A nanobody against the flagellar protein FlgN

The target was FlgN, a flagellar biosynthesis protein from an unclassified member of the Spirochaetota. The site was a largely helical surface, where residues near the start of the chain lay beside others from its middle.

Target sequence, possibly one domain of the protein: MQPDLLAKRIRENLVSQKKRLEDYLKILEVEEEDILKVDADKLVSHINLEKDIIEDISSFKRILEPLEKMYDSSPYKKDESLFSLKSSLDKLTSEVKIKSNKNKEKLGVVIEKIKIDLNKVNNKNRMFGSYANSVDSKHIDIRS

Starting nanobody (VHH): EVQLVESGGGLVQAGGSLRLSCVASGIIDEETILAWYRQPPGNERDWVATILGGMTAYADSVKGRFTVSRDNAKNTLYLQMNSLEPEDTATYYCWDFDSLIWGQGTLVTVSS

A model of the two together, with the target as the first chain:
């Protein structure tokens, strides 16, 4: 029955997206614990993580929006458990965005302090320009 | 492994019509979710229409003007576009929800 199949596909997608966001939240919690350990590899890792988060959240919306619109227009009784799952997903999406932005801000403060300290200790070296350019903050385009 | 090939794009004047086709290399059936997306020049891909079995859904910007349909015997998804406007100018892509495969796209240009 097509309405039951659609509800099943929406549920499967919501559960999968929720799990991926939970994994991101765990990764961001570990990242937060390590931010005070200045390391160029951690900066690169964070930039890649932010990119992955933005891409996944955008993809989640792209996949879910058409299915939800199709489901909402159907003549059949709505499954209330899907509403609860969607609300939980929306809350988790917000938590991931907030944590990612907080980690980005903390990383920016640490990087700026490093740039200042390096300029004070070693005024002749020109490495600062290259390092500063490579650690510039990335844009996050997160839509919900 | 599914591959999707779009065709039917071209240049058309405002108010005109075009029919796009998307041929899948694999079998499609009543449980296959297929969609059309479009990417206007310099912009992100936007959802246009989705079909699952006998159910369809459309973006508000195309509702009433576009019709998605499919022919399972030919493994083909269609998009009938009527009352075309210059804002419909985009590369149109076919999407298979299960395989997460995009087609190569077909360009539609609507002149005023």
């Amino acid at each position: 029955m097509q309405p039951d199949l659609l509800a099943k596909r929406i549920r499967e997608n919501l559960v999968s997206q929720k799990k991926r966001l939970e994994d991101y939240l765990k990764i961001l919690e570990v990242e937060e614990e390590d931010i005070l350990k200045v390391d160029a590899d951690k900066l690169v890792s964070h930039i890649n993580l932010e990119k992955d988060i933005i891409e996944d959240i955008s993809s989640f919306k792209r996949i879910l929006e058409p299915l939800e619109k199709m489901y909402d227009s159907s003549p059949y009784k709505k499954d209330e458990s899907l509403f609860s799952l969607k609300s939980s997903l929306d809350k988790l999406t917000s938590e991931v965005k907030i944590k990612s932005n907080k980690n980005k801000e903390k990383l920016g403060v640490v990087i700026e302090k490093i740039k200042i300290d390096l300029n004070k200790v070693n005024n002749k070296n020109r490495m600062f320009g290259s390092y500063a350019n490579s650690v510039d903050s990335k844009h996050i385009d997160i839509r919900s | 492994e599914v591959q999707l090939v779009e065709s039917g794009g071209g240049l058309v004047q405002a108010g005109g019509s075009l029919r796009l086709s998307c041929v899948a290399s694999g079998i499609i059936d009543e449980e296959t979710i297929l969609a059309w997306y479009r990417q206007p020049p310099g912009n992100e891909r936007d959802w246009v229409a989705t079909i699952l079995g006998g159910m369809t859904a459309y973006a508000d910007s195309v509702k009433g003007r576009f019709t998605v349909s499919r022919d399972n015997a030919k493994n083909t998804l269609y998009l009938q576009m009527n009352s075309l406007e210059p804002e419909d100018t985009a590369t149109y892509y076919c999407w298979d929800f299960d395989s997460l495969i995009w087609g190569q796209g077909t360009l539609v240009t609507v002149s005023s």

Every structure and outcome here was computed, and none reflects a measured affinity. Residues are numbered sequentially along each chain, not by an antibody scheme.

The target presented nonpolar side chains, including L6, I63, P66, L67 and M70, alongside the positively charged R9, R62 and K69. The starting binder met them with all three CDR loops and part of its framework. Each step altered the working design, meaning the best so far, and was judged against it.

1. With Y58N/A59G in CDR2, predicted binding was essentially unchanged, and the pair was not kept. Binder residue 58 hydrogen-bonded to target K69 through its backbone, which asparagine could supply as readily as tyrosine. Residue 59 only grazed K69 in either form.

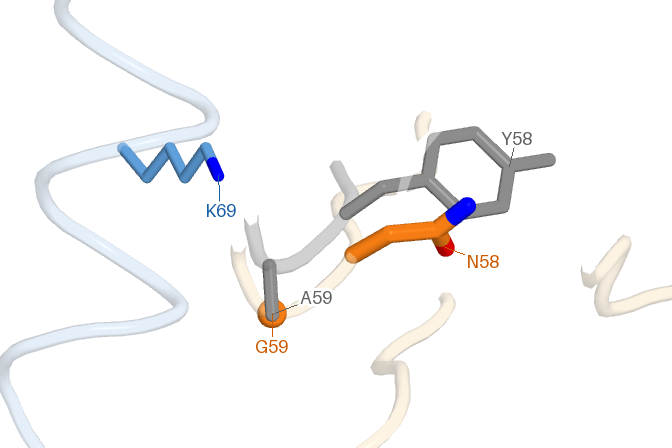
Y58N/A59G beside target K69, with old side chains in gray, new ones in orange and target residues in blue. Each close-up shows one of several predicted models, with close polar atoms joined by dashes; some don't hold up in repeat predictions, and the text doesn't count them.

2. F97Y/L100M in CDR3 was computed to be favorable and entered the working design. Binder F97 had rested against target R9, I63 and L67, while the tyrosine kept only I63. At position 100, leucine had made no consistent contact, but methionine reached I63. Its flexible, nonpolar chain plausibly suited that surface, although neither substitution could be credited alone.

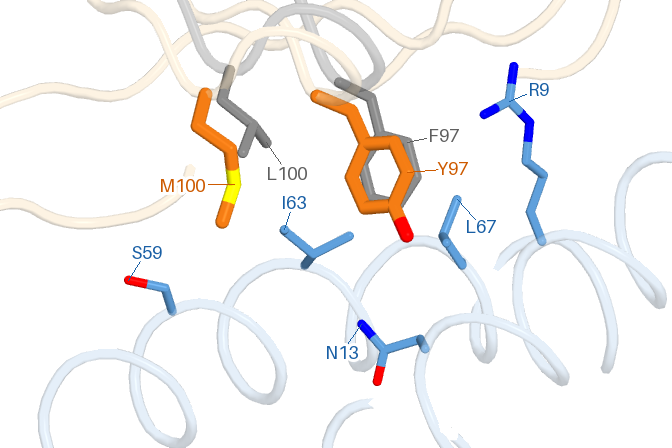
F97Y/L100M with target R9, N13, S59, I63 and L67.

3. T50L in CDR2 was predicted to boost binding and was carried forward. Threonine had touched only target M70, whereas leucine lay against I63, P66, L67 and M70, probably filling this hydrophobic patch better than a small polar residue could. Elsewhere, binder Y97 gained a hydrogen bond to target N13, and binder M100 shifted from I63 to target S59 and F60.

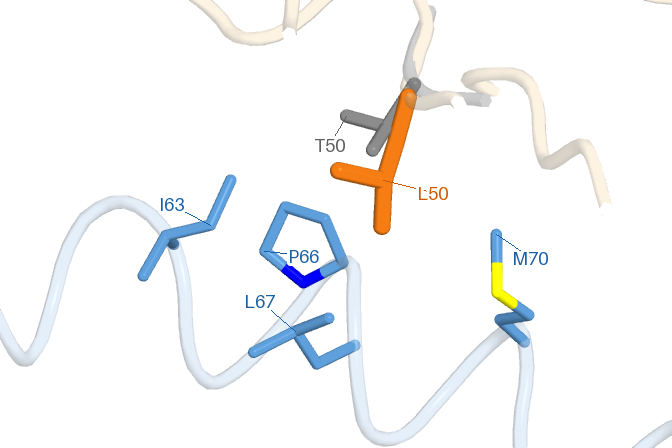
T50L with target I63, P66, L67 and M70.

4. L50R sharply reduced predicted binding, so leucine stayed. The variant could not be placed reliably on the target, leaving no new contacts to inspect. A likely difficulty was putting a long, charged side chain where leucine had met only nonpolar ones.

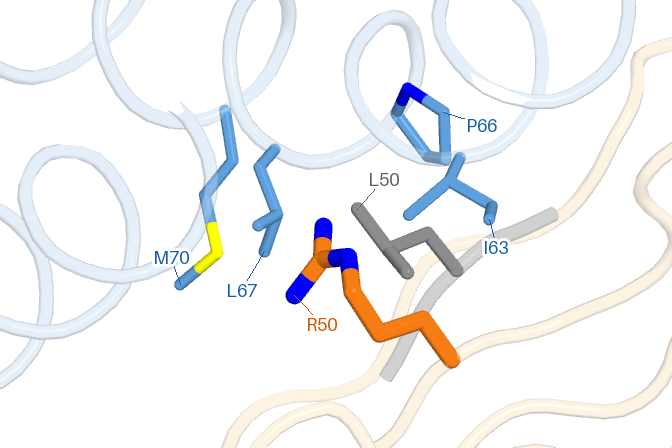
L50R with target I63, P66, L67 and M70.

5. Y97R in CDR3 was computed to be strongly unfavorable and was discarded. Tyrosine had hydrogen-bonded to target N13 while leaning on F60 and I63. No dependable arrangement emerged for arginine, so losing the ring and bringing a positive charge near target R9 were only possible explanations.

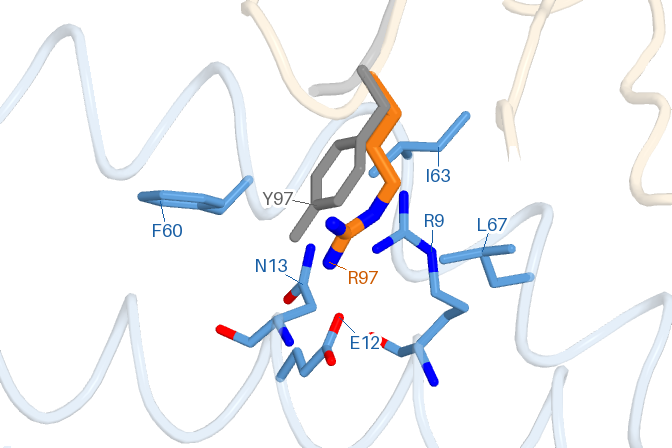
Y97R laid onto the earlier design's pose, with target R9, E12, N13, F60, I63 and L67.

6. With Y97L, the modelled interface deteriorated, and tyrosine was retained. Leucine still met target I63 but lacked the F60 contact and the hydrogen bond to N13. Binder M55, M100 and W102 also lost contact with target L6, S59 and R62, respectively. Hydrophobicity alone apparently could not replace tyrosine's reach and hydroxyl group.

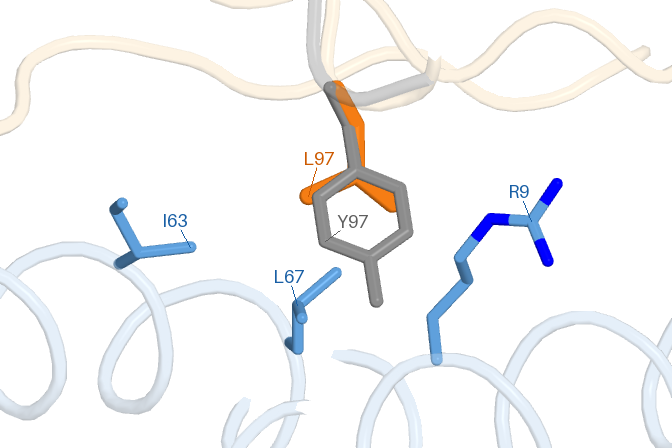
Y97L with target R9, I63 and L67, the old binder laid onto the new pose.

7. L50Y was predicted to diminish binding greatly and was set aside. No trustworthy bound structure was obtained. Tyrosine may have been too bulky or too polar for the space leucine occupied. Taken with threonine and arginine, this suggested that binder position 50 preferred a medium-sized, nonpolar side chain.

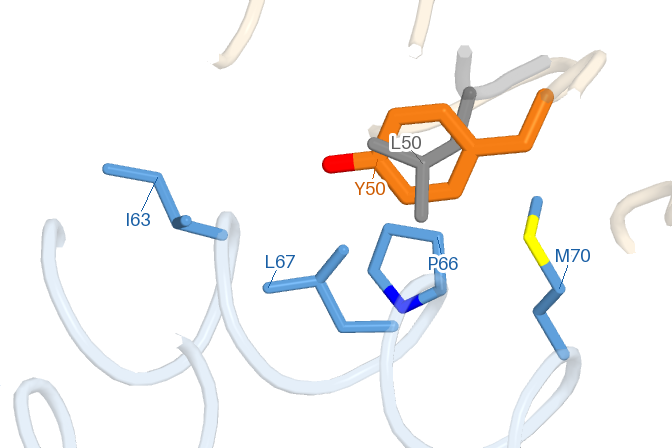
L50Y with target I63, P66, L67 and M70.

8. I33E/Y58D, in CDR1 and CDR2, reduced predicted binding and was not adopted. Binder I33 had contacted target R9, I63 and L67, but glutamate kept only L67 and formed no salt bridge with R9. The bond from binder Y97 to target N13 also disappeared, although binder D58 made a backbone hydrogen bond to target K69. A charge beside the hydrophobic patch was a plausible cost, but the pairing left the cause uncertain.

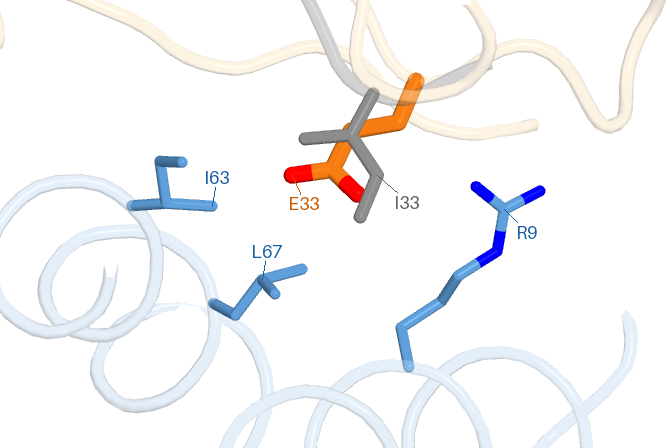
I33E with target R9, I63 and L67.

9. I51M/Y97S, in CDR2 and CDR3, was computed to be unfavorable and was dropped. Binder residue 51 went from brushing target M70 to having no stable contact. Serine gave up tyrosine's interactions with target N13, F60 and I63, and merely skimmed R9. The salt bridge from binder D98 to R9 vanished too, and binder D46 approached the like-charged target E65. These changes pointed toward the small serine, without isolating it.

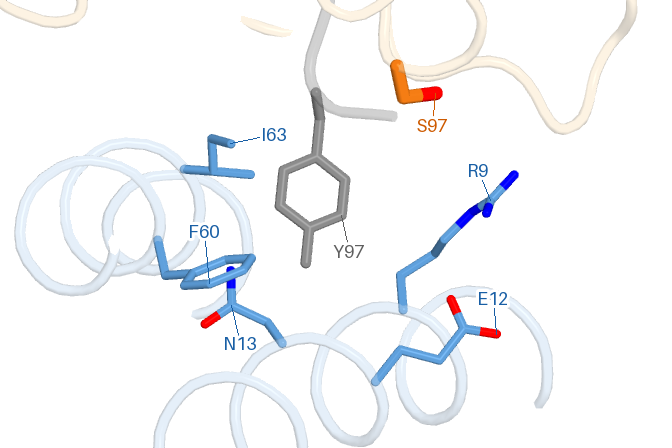
Y97S with target R9, E12, N13, F60 and I63.

10. I33V in CDR1 left predicted binding about the same, and isoleucine remained. The shorter valine lost target I63 and only lightly touched R9 and L67. Other contacts rearranged, perhaps in compensation: binder Y58 gained a backbone hydrogen bond to target K69, while binder Y97 traded its N13 bond for contact with L67.

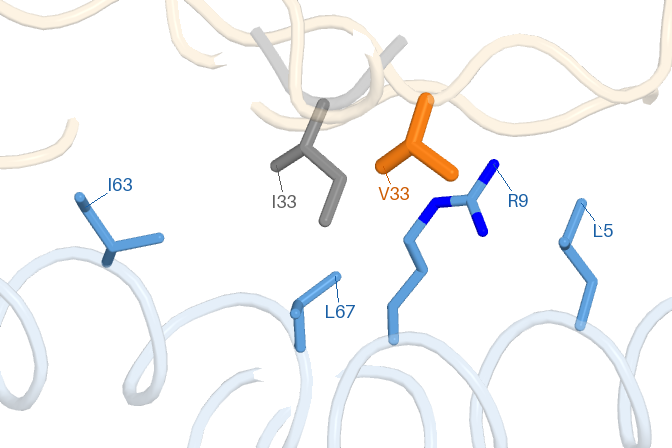
I33V with target L5, R9, I63 and L67.

11. I33T was computed to be roughly neutral and was not kept. Threonine made only glancing contact with target L5, R9 and L67. Meanwhile, binder E44 formed a salt bridge with target R62, and binder Y97 moved its hydrogen bond from target N13 to the I63 backbone. As with valine, close packing at position 33 seemed dispensable.

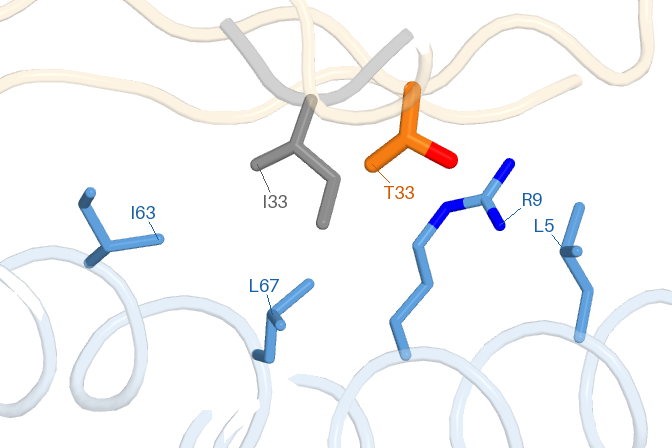
I33T with target L5, R9, I63 and L67.

12. With D98E in CDR3, the modelled interface improved, and glutamate joined the working design. Both acids formed a salt bridge with target R9, so the extra methylene may have helped by letting the binder settle differently. Binder E30 gained a backbone hydrogen bond to target Q2, binder I33 reached target L5, and binder E44 paired with target R62. In exchange, binder E31 let go of L5 and R9, and binder Y37 no longer rested against R62.

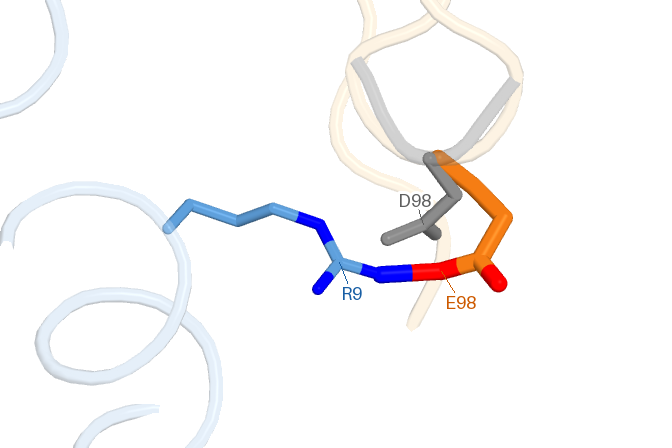
D98E with target R9, the old binder laid onto the new pose.

13. Y97L, now made alongside E98, was predicted to diminish binding severely, and tyrosine stayed. In this working design, tyrosine lay against target I63 and L67 and hydrogen-bonded to the I63 backbone. Leucine touched both residues and R9, but could not make that bond, and the salt bridge from binder E44 to target R62 was lost. These losses may have contributed, though they did not fully explain so large a drop.

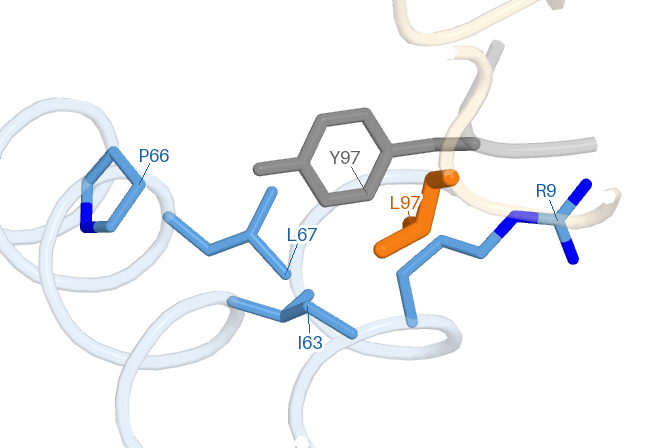
Y97L with target R9, I63, P66 and L67.

14. A57W/E98D, in CDR2 and CDR3, was computed to be highly unfavorable and was rejected. Binder A57 had just reached target M70, and binder E98 had paired with target R9, but the variant yielded no reliable complex. Because aspartate at 98 had supported a bound structure earlier, crowding by tryptophan was a reasonable suspicion. Undoing the earlier gain could also have contributed.

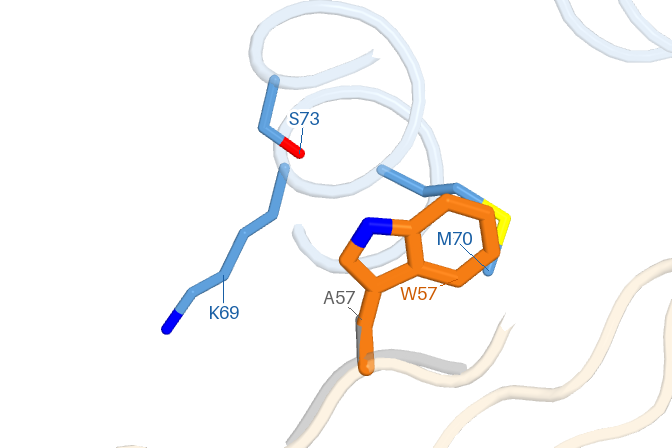
A57W laid onto the earlier design's pose, with target K69, M70 and S73.

15. W95F in CDR3 improved predicted binding and was carried forward. Both rings lay against target I63, but the smaller one may have allowed a better fit nearby, since binder W47 gained packing and a hydrogen bond with target E65. The improvement came even though binder L52 lost target M70 and binder E98 lost its salt bridge to target R9.

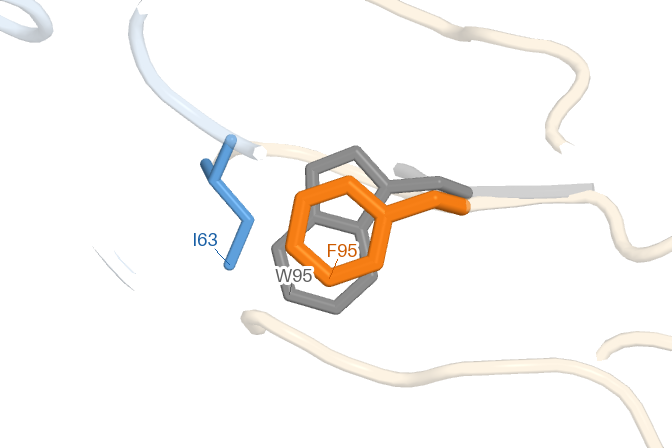
W95F with target I63.

16. After L52V/G54E in CDR2, predicted binding was effectively unchanged, and the working design stood. Valine kept leucine's contact with target Q2 and exchanged L6 for M70. Glutamate, like the glycine before it, scarcely reached Q2. Binder R45 lost its backbone hydrogen bond to target R62, and binder W47 lost target E65, with no evident net cost.

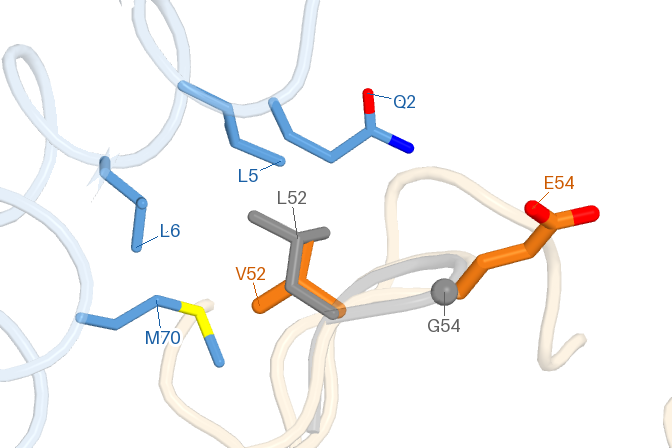
L52V/G54E with target Q2, L5, L6 and M70.

17. With A57R in CDR2, the modelled interface deteriorated markedly, so alanine was kept. Arginine still contacted target M70, but binder W47 lost its interactions with target E65 and K69, and new contacts elsewhere did not compensate. The long, charged side chain may have disturbed the neighboring framework's fit, consistent with the suspicion about tryptophan at this position.

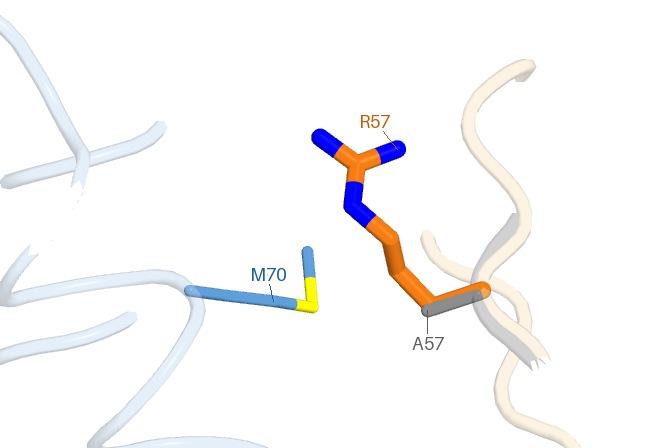
A57R with target M70, the old binder laid onto the new pose.

The best design overall came from step 15 and carried T50L/W95F/F97Y/D98E/L100M. Its predicted binding was far better than that of the starting nanobody, with moderate confidence in the modelled interface.

Final nanobody: EVQLVESGGGLVQAGGSLRLSCVASGIIDEETILAWYRQPPGNERDWVALILGGMTAYADSVKGRFTVSRDNAKNTLYLQMNSLEPEDTATYYCFDYESMIWGQGTLVTVSS

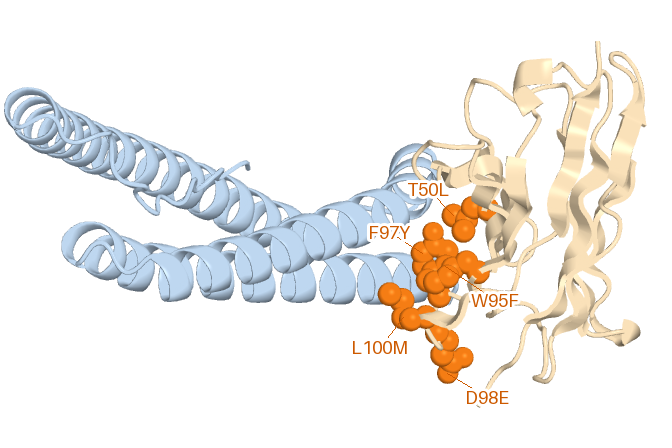
The whole final complex, with the target in pale blue, the binder in pale orange and side chains that differ from the start as orange spheres.

Taken together, the predictions favored covering the target's I63, P66, L67 and M70 patch with side chains of well-matched size. On the binder, that meant leucine at 50, phenylalanine over tryptophan at 95, and tyrosine at 97, which offered both a ring and a hydrogen bond. Methionine at 100 also met the patch, though its contribution was never isolated. Around this center, glutamate was preferred to aspartate at 98, beside target R9, even though their salt bridge did not persist. In the final model, framework E44 and D60 paired with target R62 and K69, and framework W47 lay across target E65, P66 and K69, but these binder positions were never varied.

The predictions disfavored arginine or tyrosine at binder position 50, arginine or leucine at 97, and arginine in place of the small alanine at 57. Glutamate at 33, tryptophan at 57 and serine at 97 also looked worth avoiding, though each appeared only in a pair. Smaller uncharged residues at 33, and the pairs Y58N/A59G and L52V/G54E, were tolerated without improving predicted binding.